Scientist: What surface of the target does the binder cover?

Colleague: The patch to consider is a mostly helical face, mixing charged and nonpolar side chains, on a putative pterin-4-alpha-carbinolamine dehydratase from the Terrabacteria group. Every structure and binding verdict here is computed, not measured.

Scientist: The target reads: MAKLEESEILSALKEKIKGWEHTGDEIKKVYNFKDFNASIKFVNNLAGIAESMSHHPDIKIQYNKVTLNLSTHDEGGITSKDIKLAQKADEISS

The starting nanobody reads: QVQLVESGGGLVQAGGSLRLSCAASGYTDSIAYMGWFRQAPGKEREGVAAMDLKDDDELYADSVKGRFTISRDKGKNTVYLQMDSLKPEDTATYYCAALPKQYSSSPYPHWGQGTQVTVSS

A model of the two together, with the target as the first chain:
Amino acid sequence: MAKLEESEILSALKEKIKGWEHTGDEIKKVYNFKDFNASIKFVNNLAGIAESMSHHPDIKIQYNKVTLNLSTHDEGGITSKDIKLAQKADEISS
Amino acid sequence: QVQLVESGGGLVQAGGSLRLSCAASGYTDSIAYMGWFRQAPGKEREGVAAMDLKDDDELYADSVKGRFTISRDKGKNTVYLQMDSLKPEDTATYYCAALPKQYSSSPYPHWGQGTQVTVSS
Repeated sequence: MAKLEESEILSALKEKIKGWEHTGDEIKKVYNFKDFNASIKFVNNLAGIAESMSHHPDIKIQYNKVTLNLSTHDEGGITSKDIKLAQKADEISS
Repeated sequence: QVQLVESGGGLVQAGGSLRLSCAASGYTDSIAYMGWFRQAPGKEREGVAAMDLKDDDELYADSVKGRFTISRDKGKNTVYLQMDSLKPEDTATYYCAALPKQYSSSPYPHWGQGTQVTVSS
């Protein structure tokens, strides 16, 4: 899957994955949950999707906060897989 | 509970095609995703394809994208994997899997028994 151009990333941030930010070669979002159990439930649901795609995020859990960083390391940037996984993360978080 | 039953595996020559089926029964309204994993001898189980049952969105691993197609029969909660342009490296046991909507502490996904796909050169 080819690396996205800056304009494609900006379009996705505006239209598909609101609340995500582009930082370096990655996209990033911090989710806030009610408590630690909610954070863990979110991560477990996300893990199933990531495994199904064979594409995995960087995950940081700080109690009720979950930080996701997404990139496609083999391409040195952001691909459509990152955008799709971000969309799924937003869906399971709500 | 959810039961998953796979069928359609077999022996095929390289370049050939197979179609796998997975029928879900039981508490099927609890399923959010259905899909396929595979495991070759001596290798870890890997994701192949999945479908988001909410909107039929299709998810694929890079190794099969463009060759495999996931689809569903809404009326029967049956998911299919059409496997075209098969290669010897596609030889594996293929497992149907389901990810529940209401996810808590239980292990996921739910697994079928597996069906063997063997691709000869």

Numbering runs straight along each chain, with no antibody scheme. Where does the nanobody sit at first?

Colleague: The model cannot place it reliably. Each variant edits the binder and is compared with the parent sequence, the best design so far.

Scientist: How would you categorise D55→F with D57→F?

Colleague: Affinity-reducing, by prediction. Two CDR2 carboxylates become aromatic rings. Neither version docks convincingly, so no particular contact explains the loss.

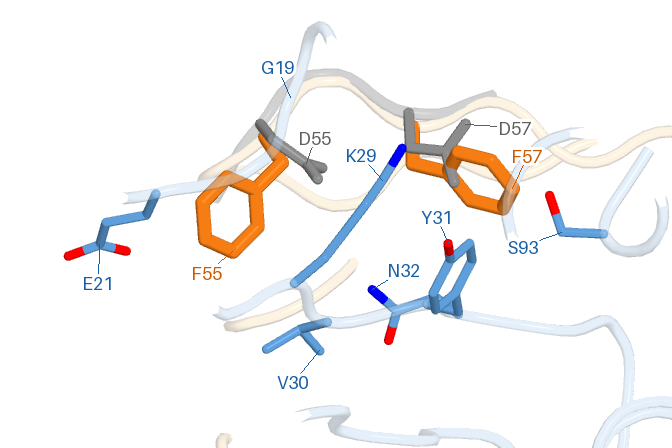
D55→F and D57→F near target K29, Y31 and N32, with old side chains gray, new ones orange and target residues blue. Dashes in these pictures mark polar contacts in a single prediction; only those that persist from model to model count as bonds in the text.

Scientist: Is L59→Y with S104→D an upgrade or a downgrade?

Colleague: A predicted downgrade. CDR2 gains a phenol ring and CDR3 a negative charge, but the binder's placement stays uncertain.

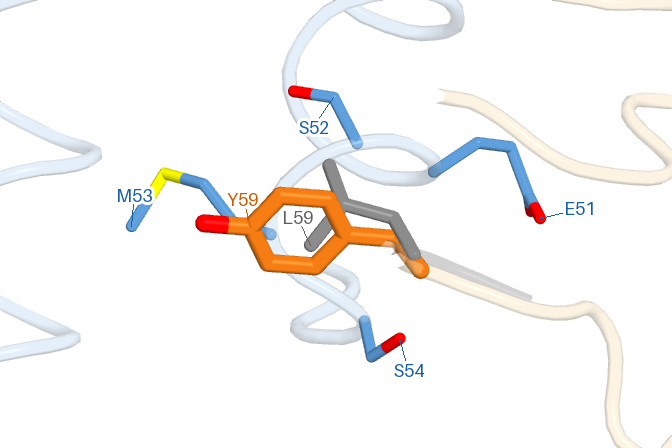
L59→Y near target E51, S52, M53 and S54.

Scientist: What do you expect from L59→H with Y108→M?

Colleague: Diminished binding is predicted. CDR2 trades leucine for a polar ring, and CDR3 trades tyrosine for a flexible chain, with no dependable contacts to interpret.

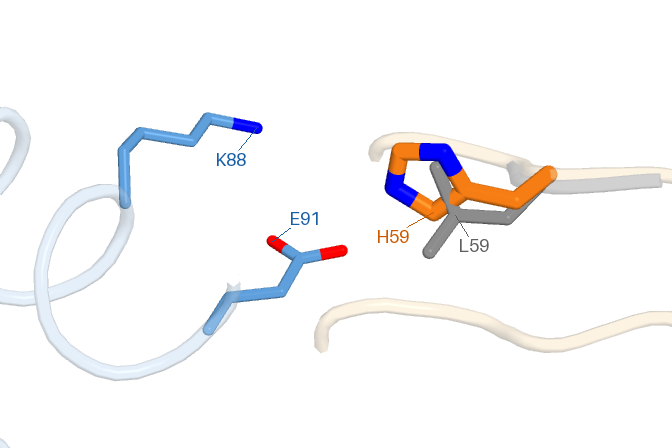
L59→H near target K88 and E91.

Scientist: What is your estimate for Y103→W with Y108→M?

Colleague: It likely impairs binding, as modelled. Enlarging one CDR3 aromatic while removing another leaves the docking unresolved.

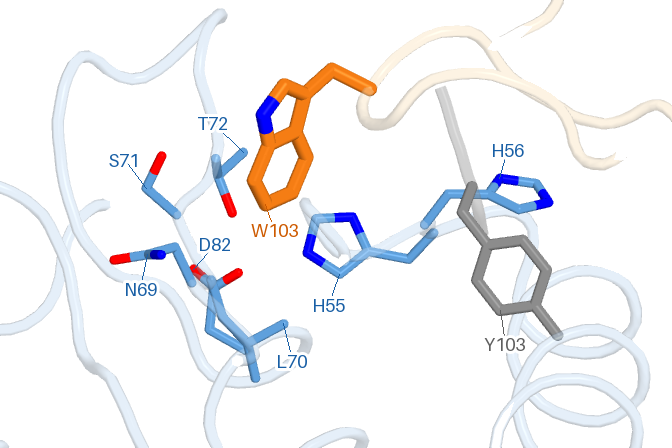
Y103→W near target H55, H56 and T72.

Scientist: How would you classify D57→P, L59→V and Y108→W?

Colleague: As affinity-reducing in the model. Proline constrains the CDR2 backbone, valine shortens a side chain there, and tryptophan adds bulk to CDR3. Their effects cannot be separated.

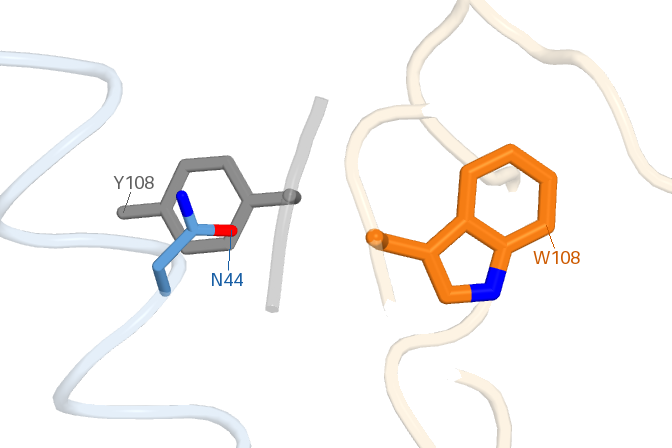
Y108→W near target N44.

Scientist: Is Y33→G with D55→M a step up or down?

Colleague: A computed step down. Glycine strips a side chain from CDR1 and methionine removes a CDR2 charge, without a clear interface emerging.

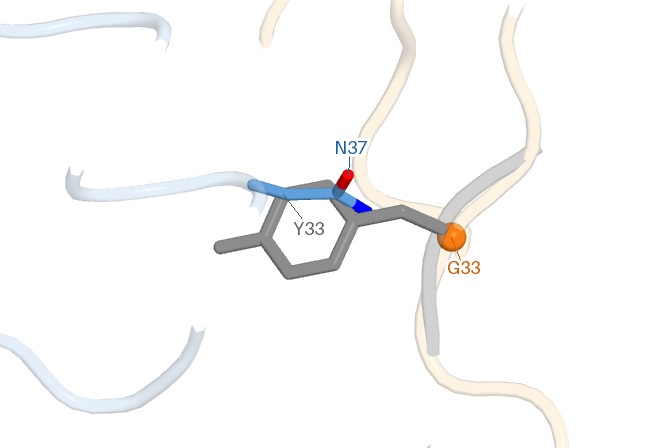
Y33→G near target N37.

Scientist: What should follow from D57→N, E58→H and Y103→A?

Colleague: Weaker binding is expected. CDR2 loses two acids and CDR3 loses a ring, yet the binder finds no well-defined site.

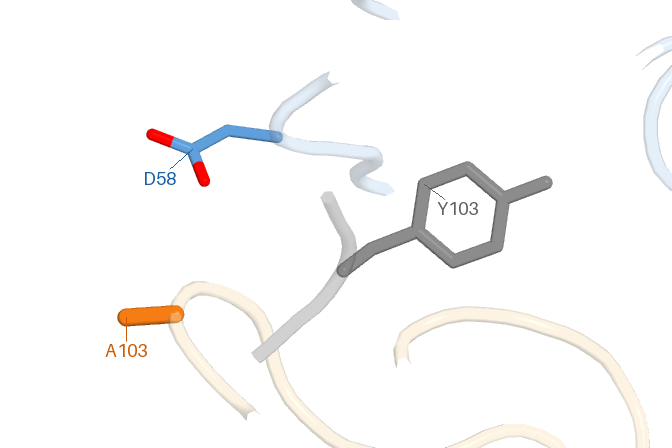
Y103→A near target D58.

Scientist: Does Y103→H with Y108→K improve, impair or maintain binding?

Colleague: It is predicted to impair it. Two CDR3 tyrosines give way to a smaller ring and a positive charge. The structures are too uncertain to say why that hurts.

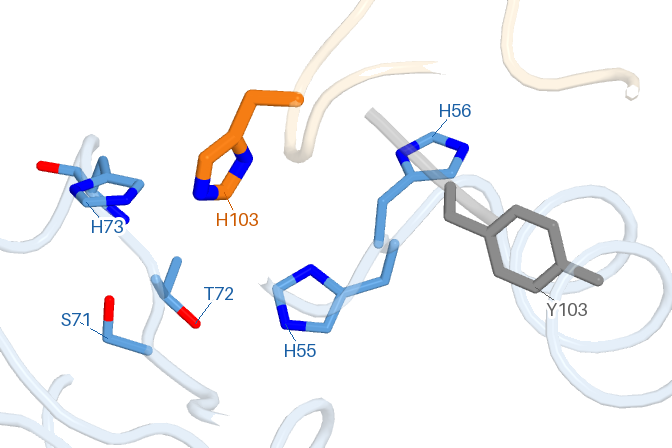
Y103→H near target H55, H56 and H73.

Scientist: Which category fits D55→T, L99→F and Y108→F?

Colleague: Predicted affinity-reducing. An acid leaves CDR2, while CDR3 gains a ring at 99 and loses a hydroxyl at 108. The greasier loops have no reliable partner.

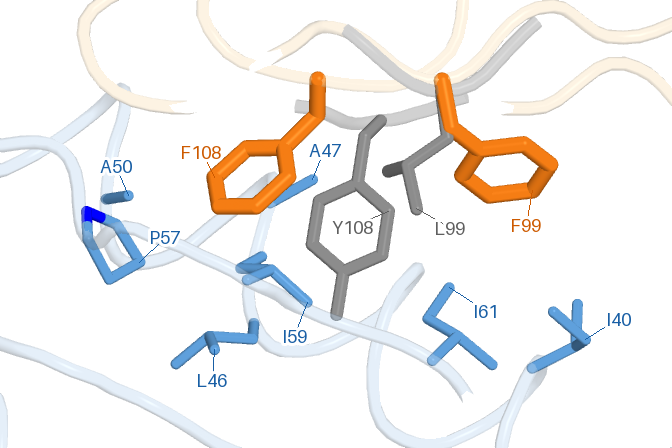
L99→F and Y108→F near target I40, L46 and I59.

Scientist: Upgrade or downgrade for L59→I with Y108→V?

Colleague: A modelled downgrade. CDR2 and CDR3 each receive a beta-branched side chain, which restricts the backbone, but the orientation remains unsettled.

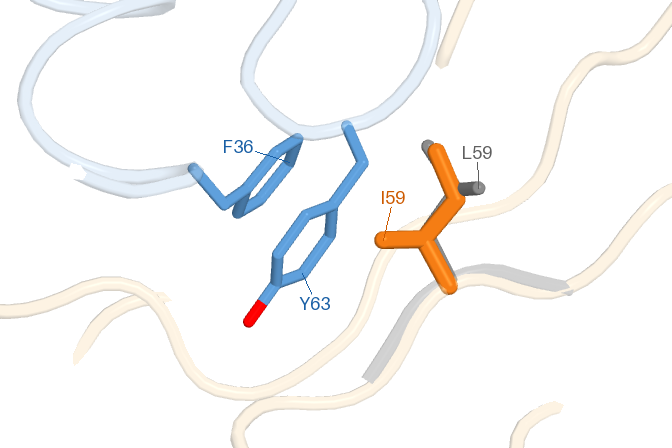
L59→I near target F36 and Y63.

Scientist: What is the outlook for D52→E with K54→I?

Colleague: Reduced binding is predicted. Within CDR2, the acid grows longer and a positive charge turns nonpolar. No trustworthy contacts account for the result.

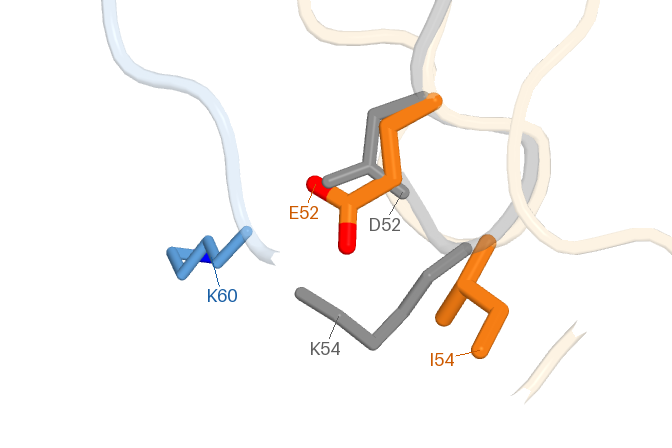
D52→E and K54→I near target K60.

Scientist: How do you judge Y33→R with D52→N?

Colleague: It is expected to impair binding. Arginine in CDR1 and a neutral amide in CDR2 make the binder more positive, without anchoring it anywhere.

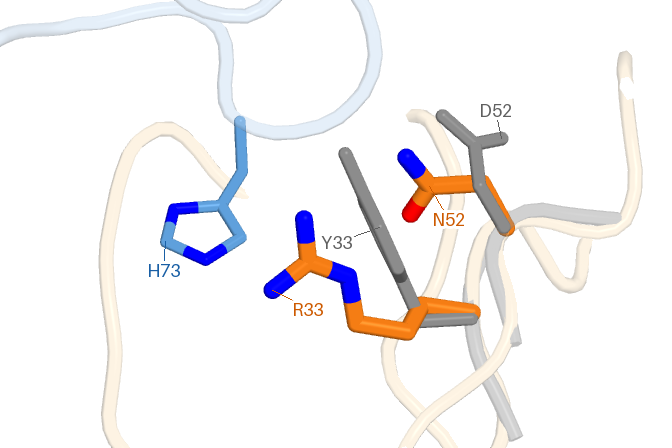
Y33→R and D52→N near target H73.

Scientist: How would you categorise Y33→P, D52→N and L99→V?

Colleague: Affinity-reducing, as computed. The same amide now accompanies a rigid proline in CDR1 and a shorter side chain in CDR3. The cause of the drop is unclear.

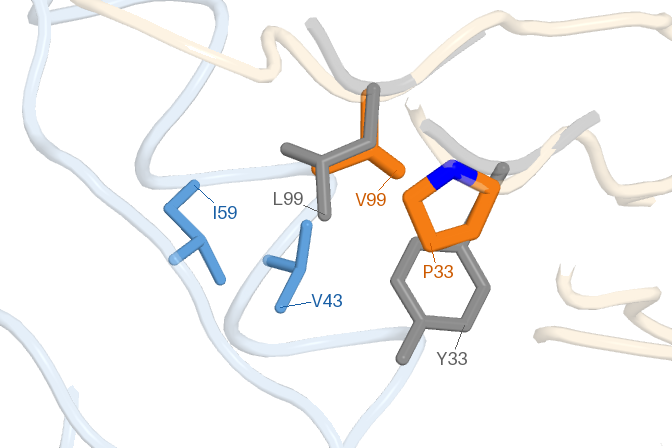
Y33→P and L99→V near target V43 and I59.

Scientist: Do L59→F, Y103→I and Y108→T make an upgrade or a downgrade?

Colleague: A predicted downgrade. CDR2 gains an aromatic ring and CDR3 gives up two, with no credible docking before or after.

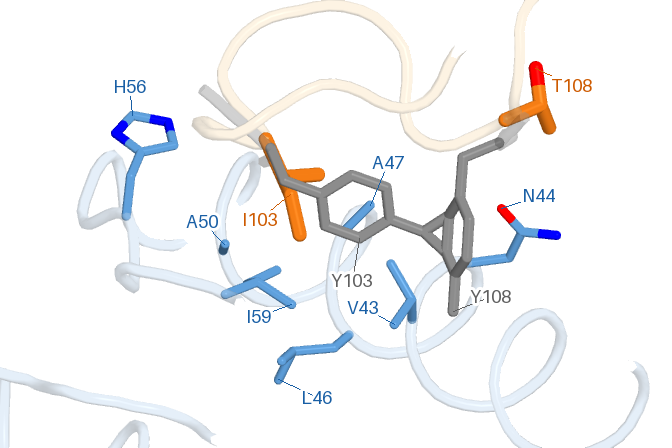
Y103→I and Y108→T near target V43, L46 and I59.

Scientist: What do you expect of D57→V, Y103→Q and S104→R?

Colleague: Poorer binding, by prediction. CDR2 sheds an acid, and CDR3 gains an amide and a long cation. None has an identifiable partner.

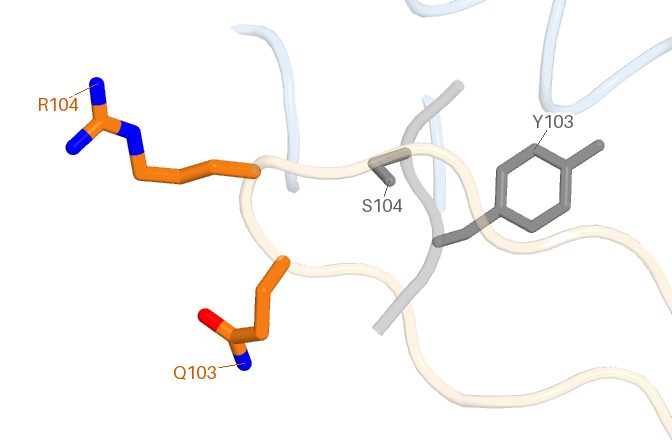
Y103→Q and S104→R, with no target residue close enough to draw.

Scientist: And your estimate for L59→M with Y103→H?

Colleague: It likely impairs binding, as computed. A more flexible chain in CDR2 and a smaller ring in CDR3 leave the placement in doubt. The parent sequence is still the starting nanobody.

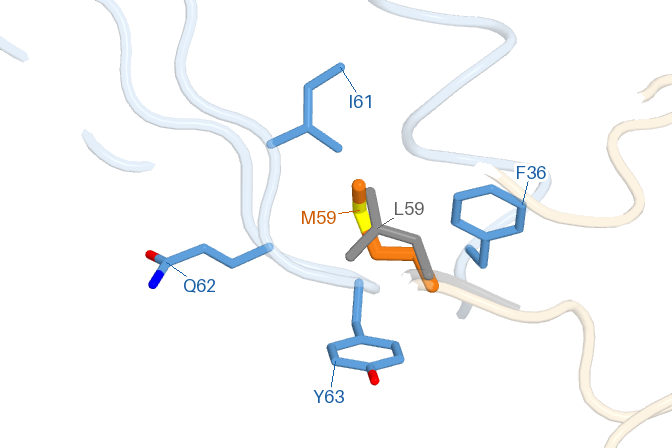
L59→M near target F36, I61 and Y63.

Scientist: How would you classify Y103→D with P107→L?

Colleague: Affinity-enhancing, by prediction, and the binder now has a defined position. Both edits lie in CDR3, yet D103 makes no lasting contact and L107 only grazes target K41 and N44.

Those contacts hardly explain the gain. Replacing a ring with an acid and releasing a proline may reshape the loop, but neither edit is isolated, and the other replacements at 103 all came in losing combinations. Both edits enter the parent sequence.

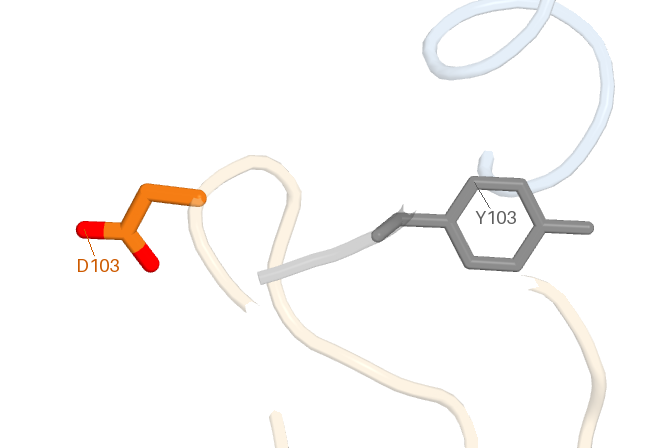
Y103→D, with no target residue close enough to draw.

Scientist: Is K54→S with Q102→S an upgrade or a downgrade?

Colleague: A large predicted downgrade. In the parent sequence, K54 of CDR2 forms a salt bridge with target E91. Q102 of CDR3 rests against target K41 and I92, hydrogen-bonds to N45, and uses its backbone to bond to K41.

With the two serines, reliable docking disappears. Serine lacks lysine's charge and glutamine's reach, which plausibly explains the loss, though either edit could dominate. The parent sequence keeps K54 and Q102.

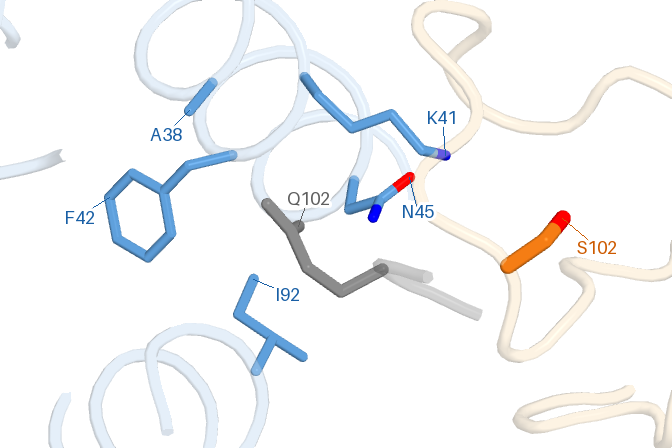
Q102→S near target A38, K41, F42, N45 and I92.

Scientist: What is the expected outcome of D52→L, L99→F and L107→P?

Colleague: Much improved binding is predicted. In CDR2, D52 forms a salt bridge with target K88 but also sits near the like charge of E91. L52 instead nestles against I49, K88 and E91. Relieving repulsion while covering nonpolar surface may outweigh the lost bridge. The earlier variants with glutamate or asparagine here kept a polar side chain, though they carried other edits too.

In CDR3, L99 lies against target G48 and I49, whereas F99 covers N45 and G48. Glycine leaves an open spot on a helix that could suit a flat ring. F99 also appeared in a losing variant, so context probably matters. The restored P107 only brushes K41, suggesting that leucine there is dispensable in this setting.

Meanwhile, the binder's unchanged Y33 gains a hydrogen bond to the backbone of target N45 and settles against N45 and G48. All three edits carry forward, and none can take the credit alone.

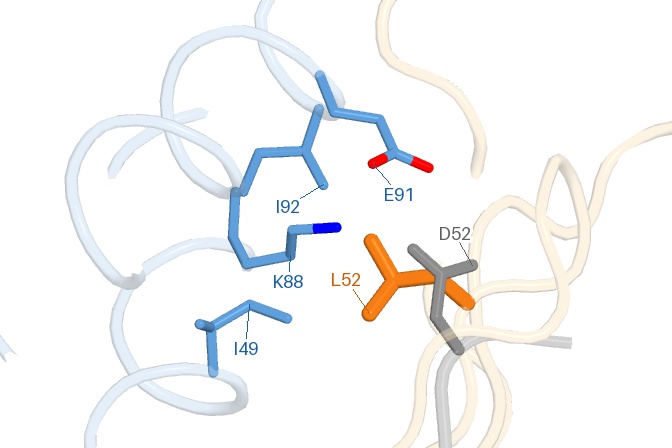
D52→L near target I49, K88, E91 and I92.

Scientist: Which design comes out best overall?

Colleague: That variant, with a confidently modelled interface and far better predicted binding than the start. Its net edits are D52→L, L99→F and Y103→D.

Its sequence is: QVQLVESGGGLVQAGGSLRLSCAASGYTDSIAYMGWFRQAPGKEREGVAAMLLKDDDELYADSVKGRFTISRDKGKNTVYLQMDSLKPEDTATYYCAAFPKQDSSSPYPHWGQGTQVTVSS

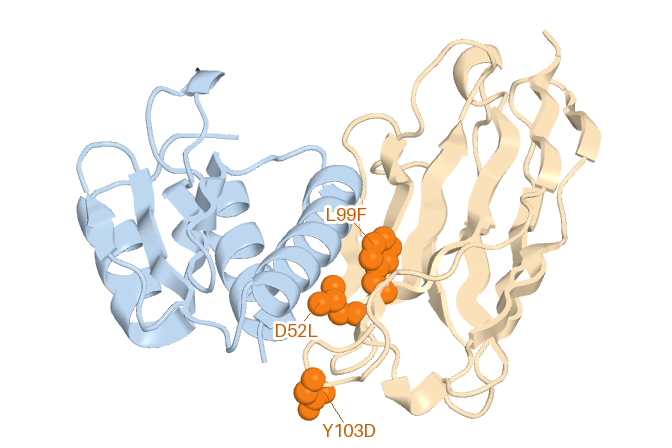
The final complex, with the target pale blue, the binder pale orange and side chains differing from the start as orange spheres.

Scientist: So what does this target want from a binder?

Colleague: The predictions favor nonpolar and aromatic cover for the helix bearing target N45, G48 and I49. Binder Y33, F99 and framework F37 supply rings, with Y33 also bonding to the target backbone. L52 and L59 lie against target I49 and K88.

Around that core, they favor acids facing lysines: binder D55 pairs with K88, D57 with K84 and K88, and D62 with K81. The framework backbone at 60 and 61 also bonds to target S52.

In CDR3, they favor a long polar side chain at 102, where glutamine reaches target F33 and F42 and bonds to the backbone of A38. The binder's backbone at 101, 102, 104 and 106 holds target K41. D103 belongs to the favored design, although its role is unexplained.

The predictions argue against shortening K54 and Q102 together and, more tentatively, against an acid at binder position 52 beside target E91. Added hydrophobic bulk alone is no recipe: it appears to help where it meets a matching surface and leaves the surrounding polar contacts in place.